Q: The target is a four-helix bundle protein from the Patescibacteria group, and the starting design is a 75-residue minibinder.

Target: MERFHDKLKKKMDKFAHLAYKITKDFPKNELYGATSQLRRAALSVILNYIEGYARKRHLIKINFFETSYGSLQESKYLLEFALKENWLKHDDYASIDGLANEIGAMLWKTIEHITRDT

Starting design: MTEEERNERAREFARELAAALKAGEVTAEQALERIKAFMKANGLDRQKRLDVEVEILSELQDDEETFNSFFRELQ

This is the structural model for those sequences.
């Protein structure tokens, strides 16, 4: 049976790679704009999660997990923006947004459990 | 040193390390060790380290093999 942590990290890794894949088709003049912002936000989701998971103190863990969650929300906004600009097809948007919602639910549960224990 | 000076040094460090990674001059493992040393030498916390790591990955976006190797090392 795969641990909750391993499942969440795998989803976040998939999310980061998917964000890179879909932004390849964004307008070239957005390379240092929306493309960069979305890619950086997606990377921050997993990297902050890994750091929070590795820390022992609950308040420190919560800080990193909340930063991860905030980066996820930024990613979701940029994906929605890209959809409205027609840079991203509806089916591709639905796929990555669905993954983001799964990650968000799992992160929320993670933060909730730590908050109850502190 | 001011916060802006620290940020500027970190950005320069990230660009230089990414270039070394793309040139094959350092491995992903060696790059991680250089990041840790840079943070220690400059009194930078773990949040700044994550910022540097993201900057390095951003600089590697046109080199998929190097990007994936370094990204895996961070995990």
């Amino acid at each position: 049976m795969e641990r909750f942590h391993d499942k969440l990290k795998k989803k976040m890794d998939k999310f980061a790679h998917l964000a890179y894949k879909i932004t390849k088709d964004f307008p070239k003049n957005e390379l240092y704009g929306a493309t960069s912002q979305l890619r950086r936000a997606a990377l921050s989701v997993i990297l902050n999660y890994i750091e929070g998971y590795a820390r022992k103190r609950h308040l420190i863990k919560i800080n990193f997990f909340e930063t991860s969650y905030g980066s996820l929300q930024e990613s979701k906004y940029l994906l929605e923006f890209a959809l409205k600009e027609n840079w991203l097809k509806h089916d591709d948007y639905a796929s990555i947004d669905g993954l983001a919602n799964e990650i968000g639910a799992m992160l929320w549960k993670t933060i909730e459990h730590i908050t109850r224990d502190t | 040193m001011t916060e802006e000076e620290r940020n500027e040094r970190a950005r320069e460090f990230a660009r230089e390390l990414a270039a070394a990674l793309k040139a094959g001059e350092v491995t992903a493992e060696q790059a991680l060790e250089r990041i840790k040393a840079f943070m220690k030498a400059n009194g930078l916390d773990r949040q700044k380290r994550l910022d540097v790591e993201v900057e390095i990955l951003s600089e590697l976006q046109d080199d998929e093999e190097t990007f994936n190797s370094f990204f895996r090392e961070l995990q």

How does the binder sit on the target?

A: All structures and binding effects discussed here are computed predictions, with no laboratory measurement behind them. The binder's third and fourth helices lay hydrophobic side chains across a patch around target L43, I46 and L47. Alongside, binder R46 and R49 form salt bridges with target E51, and binder E55 pairs with target R40.

Q: Binder V54, on the third helix, rests against target R40 and L43. What does the mutation V54I do?

A: It is predicted to boost binding, and this candidate becomes the working design. Isoleucine keeps both contacts and reaches target S44 and L47. Its extra carbon probably fills space well enough to outweigh a lost hydrogen bond between binder S58 and target R40.

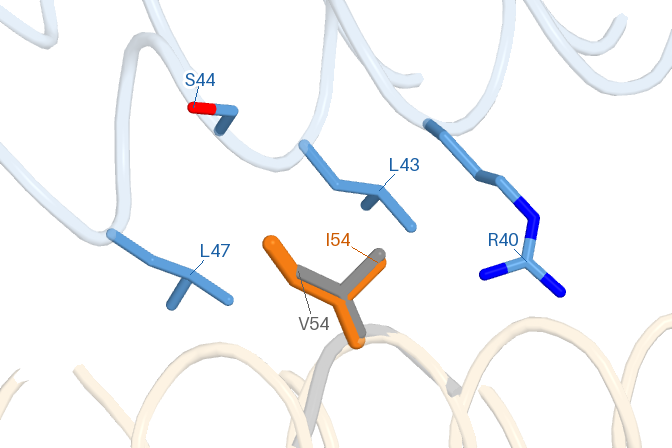
V54I near target R40, L43, S44 and L47, with the old side chain gray, the new one orange and target residues blue. Throughout, dashed lines are the polar contacts of just the one model drawn; the description keeps to bonds found in a majority of the models.

Q: With I54 touching target R40, L43, S44 and L47, what about I54Y?

A: Predicted binding is much weaker. Tyrosine loses target S44 and L47, and the bridge from binder E55 to target R40 breaks. The ring seems too bulky for this spot.

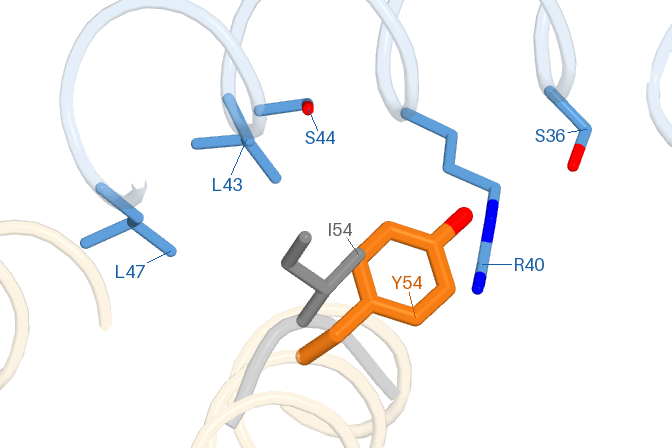
I54Y beside target R40, L43, S44 and L47.

Q: One turn along, binder L57 leans on target L43. How does L57F fare?

A: It comes out far behind in the prediction. No reliable binding arrangement emerges, so there are no new contacts to interpret. A rigid ring may not fit here.

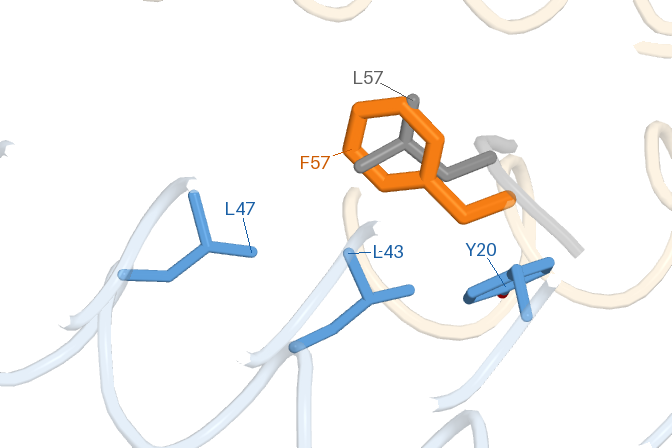
L57F with target Y20, L43 and L47.

Q: Binder R46, early in the third helix, lies against target E51 and pairs with its charge. And R46Y?

A: That is predicted to destabilize the complex greatly. Tyrosine touches target E51 and F64 but cannot form the salt bridge, suggesting that packing is no substitute for the positive charge.

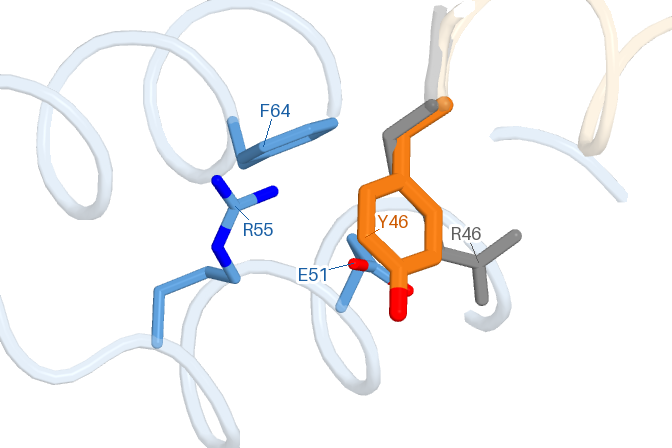
R46Y near target E51, R55 and F64.

Q: On the same helix, binder E55 bridges to target R40. What happens with E55W?

A: Predicted binding is far weaker, and the binder's placement becomes uncertain. Either the lost charge or tryptophan's bulk could be responsible.

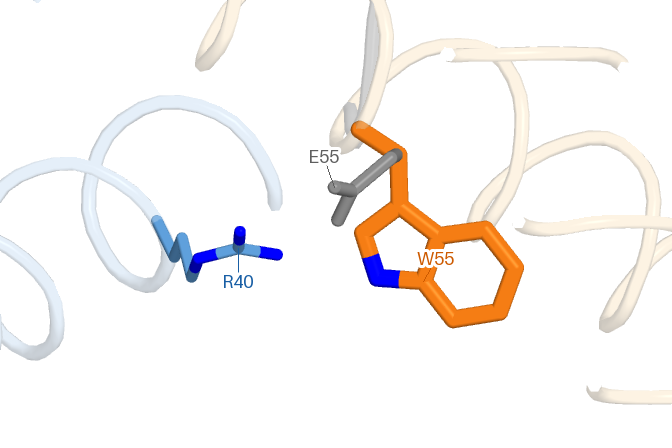
E55W laid onto the earlier design's pose, beside target R40.

Q: What if E55A swaps that partner of target R40 for something small?

A: This candidate also comes out far behind, again with no dependable predicted pose. Alanine adds no bulk, so the missing salt bridge is the likelier common cause.

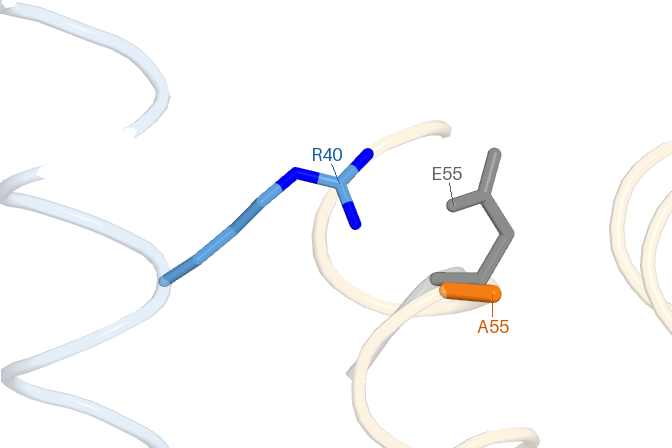
E55A laid onto the earlier design's pose, with target R40.

Q: On the fourth helix, binder F67 meets target Y20. How about F67E?

A: It is predicted to diminish binding sharply. Glutamate still touches target Y20 and even hydrogen-bonds to it, but binder I54 loses target L47 and binder Q75 loses target I46. A charged group is probably a poor replacement for packing between aromatic rings.

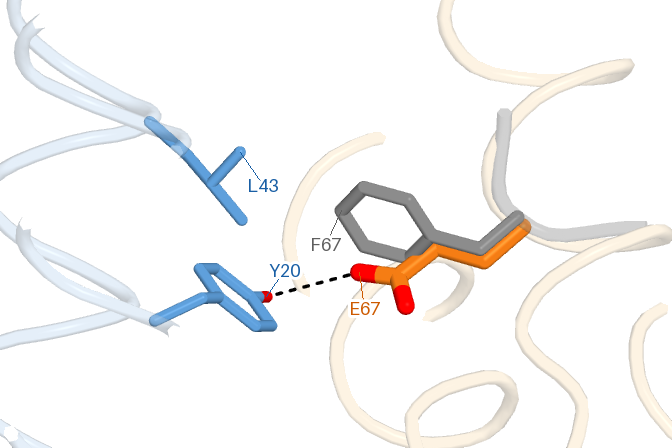
F67E next to target Y20 and L43.

Q: And F67A, which removes the ring that meets target Y20?

A: Predicted binding is much weaker here too. Alanine makes no lasting target contact, and several contacts elsewhere disappear. A new salt bridge from binder E64 to target K24 does not compensate, so the ring likely helps seat this helix.

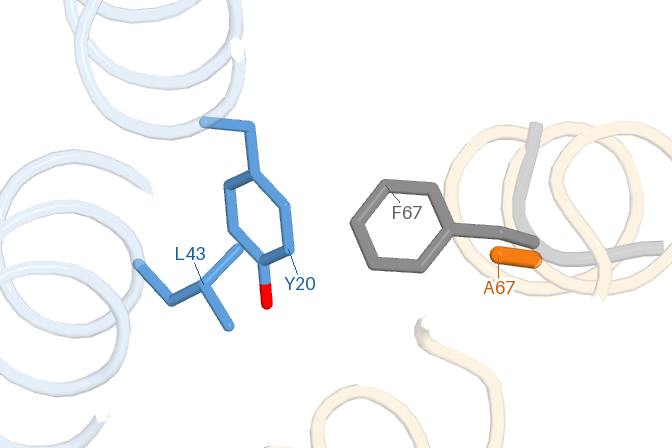
F67A next to target Y20 and L43.

Q: Back on the third helix, binder L50 contacts target L47, N48, E51 and F64. What does L50V do?

A: It comes out ahead in the prediction, so the working design now carries V54I+L50V. Valine touches only target L47 and E51, and binder I54 loses target L47, so the contacts do not explain the gain. A side chain that branches next to the backbone may simply sit more comfortably here.

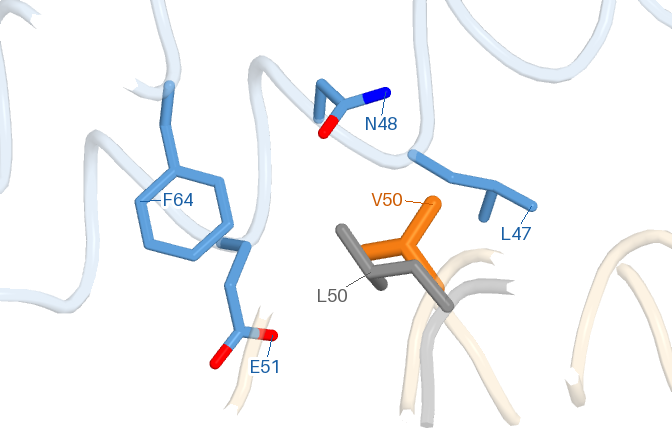
L50V among target L47, N48, E51 and F64.

Q: Binder I54 now rests on target R40, L43 and S44. What about I54Q?

A: The mutation is predicted to destabilize the complex substantially. Glutamine hydrogen-bonds to the backbone of target R40 and touches target S44 and L47, but leaves L43. Burying a polar amide probably costs more than that bond returns.

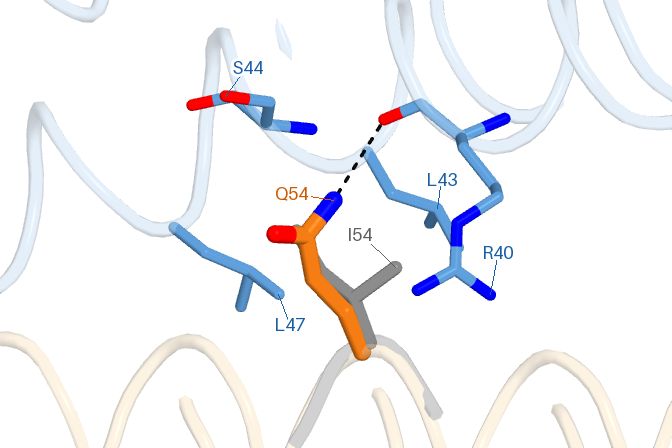
I54Q with target R40, L43, S44 and L47.

Q: Binder S58, also on the third helix, only grazes target R40. How does S58M compare?

A: Predicted binding is about the same, so serine stays. Methionine reaches target S36, R39 and R40, but covering this polar surface with a hydrophobic chain apparently adds little.

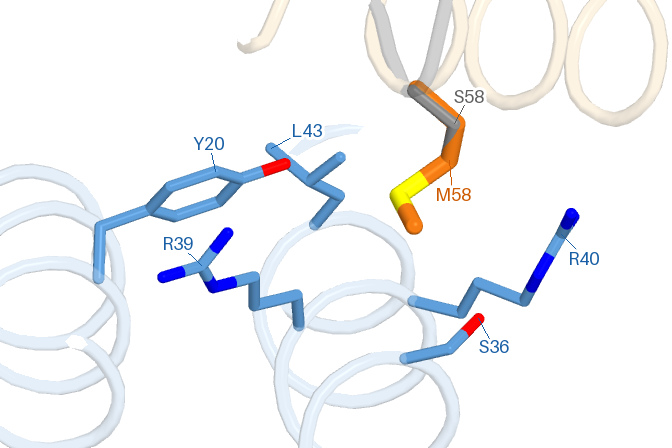
S58M near target S36, R39 and R40.

Q: Binder E8, on the first helix, has no persistent target contact. What does reversing its charge with E8R do?

A: The prediction is essentially unchanged, and the mutation is not kept. Arginine makes no lasting contact either, presumably because it lies too far from the interface.

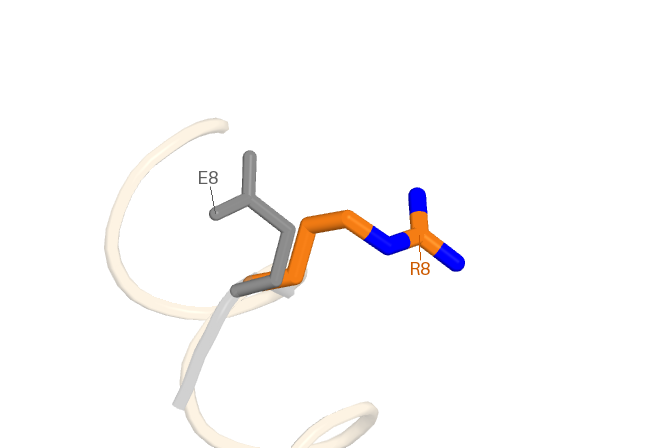
E8R, with no target residue close enough to be drawn.

Q: Returning to binder E55 and its bridge to target R40, what about E55F?

A: It is predicted to diminish binding severely. Phenylalanine finds no stable partner, and binder R46 also loses its bridge to target E51. As with tryptophan and alanine, the result points to a need for negative charge here.

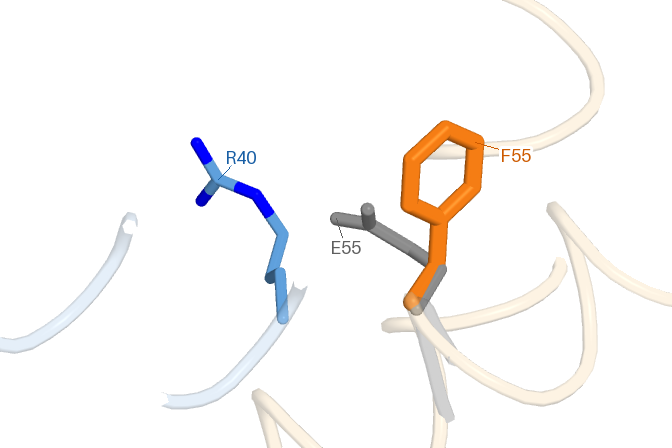
E55F beside target R40.

Q: Binder V50 touches target L47 and E51. How does V50I fare?

A: It comes out level in the prediction, so valine remains. Isoleucine adds target N48 and F64, and binder I54 regains target L47. Leucine had the same partners yet fell behind valine, which suggests that the branching shared by valine and isoleucine matters more than reach.

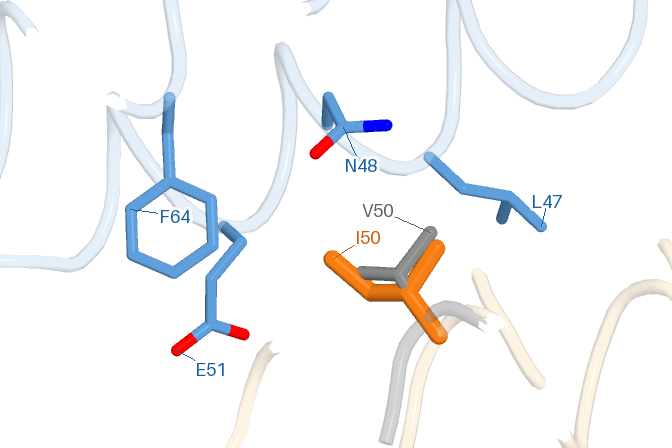
V50I among target L47, N48, E51 and F64.

Q: At the binder's tail, Q75 hydrogen-bonds to target D13, has a backbone hydrogen bond with target K9, and lies against target I46 and I50. And Q75R?

A: Predicted binding is weaker. Arginine forms a salt bridge with target D13 and keeps K9 and I50, but loses I46. Binder F71 also leaves target A16, and binder R46 leaves target F64. Glutamine's fit may be worth more than the new charge pair.

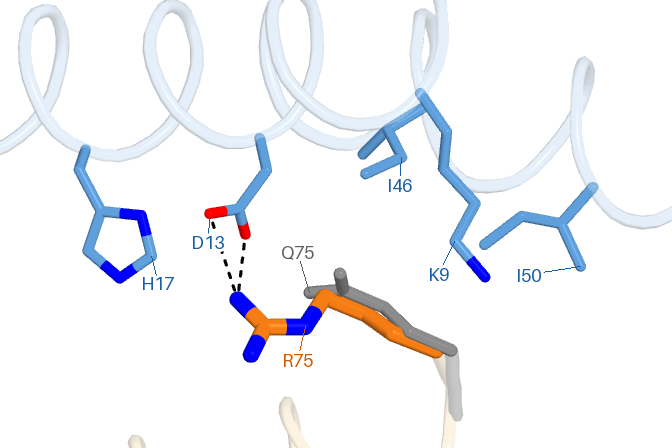
Q75R with target K9, D13, I46 and I50.

Q: Next door on the fourth helix, binder L74 sits against target L47. What happens with L74D?

A: That candidate comes out far behind in the prediction. Aspartate hardly reaches target L47, and binder Q75 loses target K9 and I46. A short, charged side chain facing hydrophobic surface probably loosens this end of the binder.

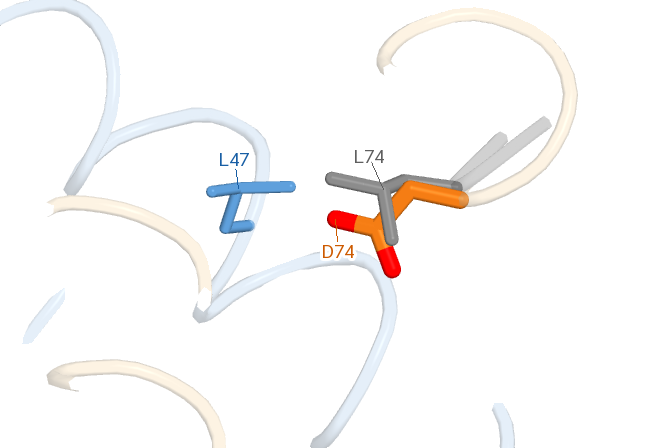
L74D beside target L47.

Q: What about L57M, where the binder's leucine meets target L43?

A: Predicted binding holds about steady, and leucine is retained. Methionine makes the same contact, so a flexible hydrophobic chain seems to fit where phenylalanine does not.

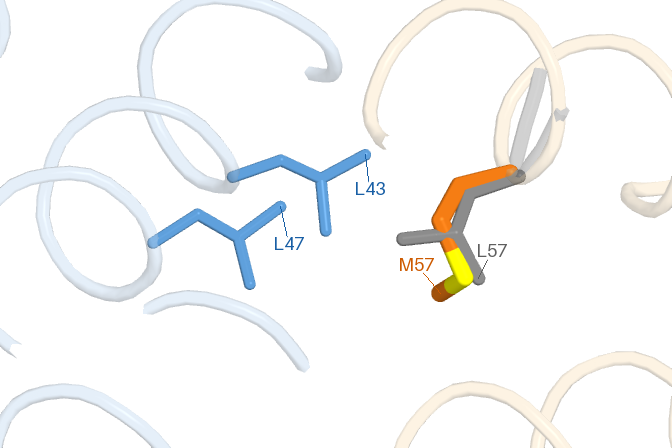
L57M near target L43 and L47.

Q: Binder Q47, on the third helix, touches target F64. What does Q47R do?

A: It makes no appreciable difference to predicted binding and is not carried forward. Arginine keeps target F64 and adds a hydrogen bond to target T67, which may gain little if water competes for the same groups.

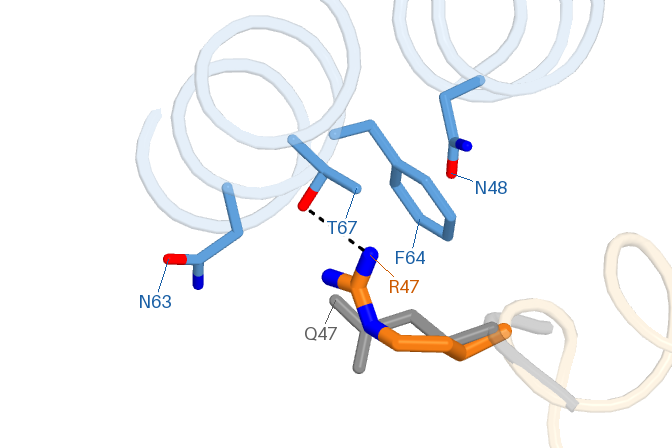
Q47R with target N48, N63, F64 and T67.

Q: Which design is best overall?

A: It is V54I+L50V, with a confidently modelled interface and much stronger predicted binding than the starting design.

Its sequence: MTEEERNERAREFARELAAALKAGEVTAEQALERIKAFMKANGLDRQKRVDVEIEILSELQDDEETFNSFFRELQ

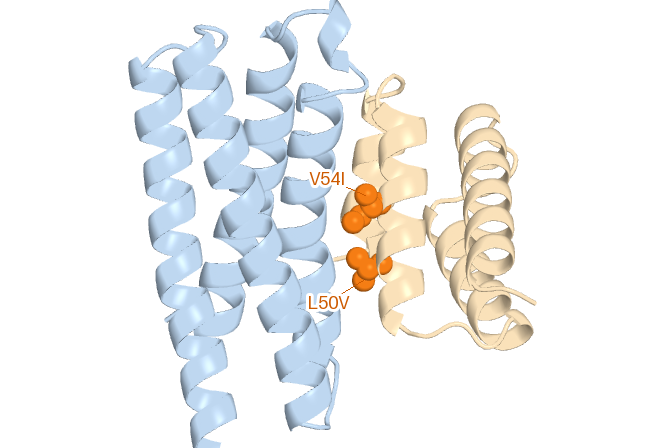
The whole complex, with the target pale blue, the binder pale orange and the side chains changed by V54I+L50V as orange spheres.

Q: What does this target want from a binder?

A: The predictions favor a closely fitted hydrophobic center flanked by complementary charges. On the binder's third helix, that means valine or isoleucine at 50, isoleucine at 54, and leucine or methionine at 57, covering target L43 and L47. On either side, they favor positive R46 facing target E51 and negative E55 facing target R40.

Along the fourth helix and tail, they favor aromatic F67 against target Y20, hydrophobic L74 against target L47, and glutamine over arginine at 75. Binder F71 also packs broadly, and binder Q61 hydrogen-bonds to target R39, though no candidate tests either.

The predictions argue against aromatic rings at binder positions 54 and 57, polar or charged replacements at 54, 67 and 74, trimming away the ring at 67, and giving up either flanking charge. Extra contacts from 47 or 58 bring no clear predicted gain, so a good fit at the center appears to matter more than a wider reach.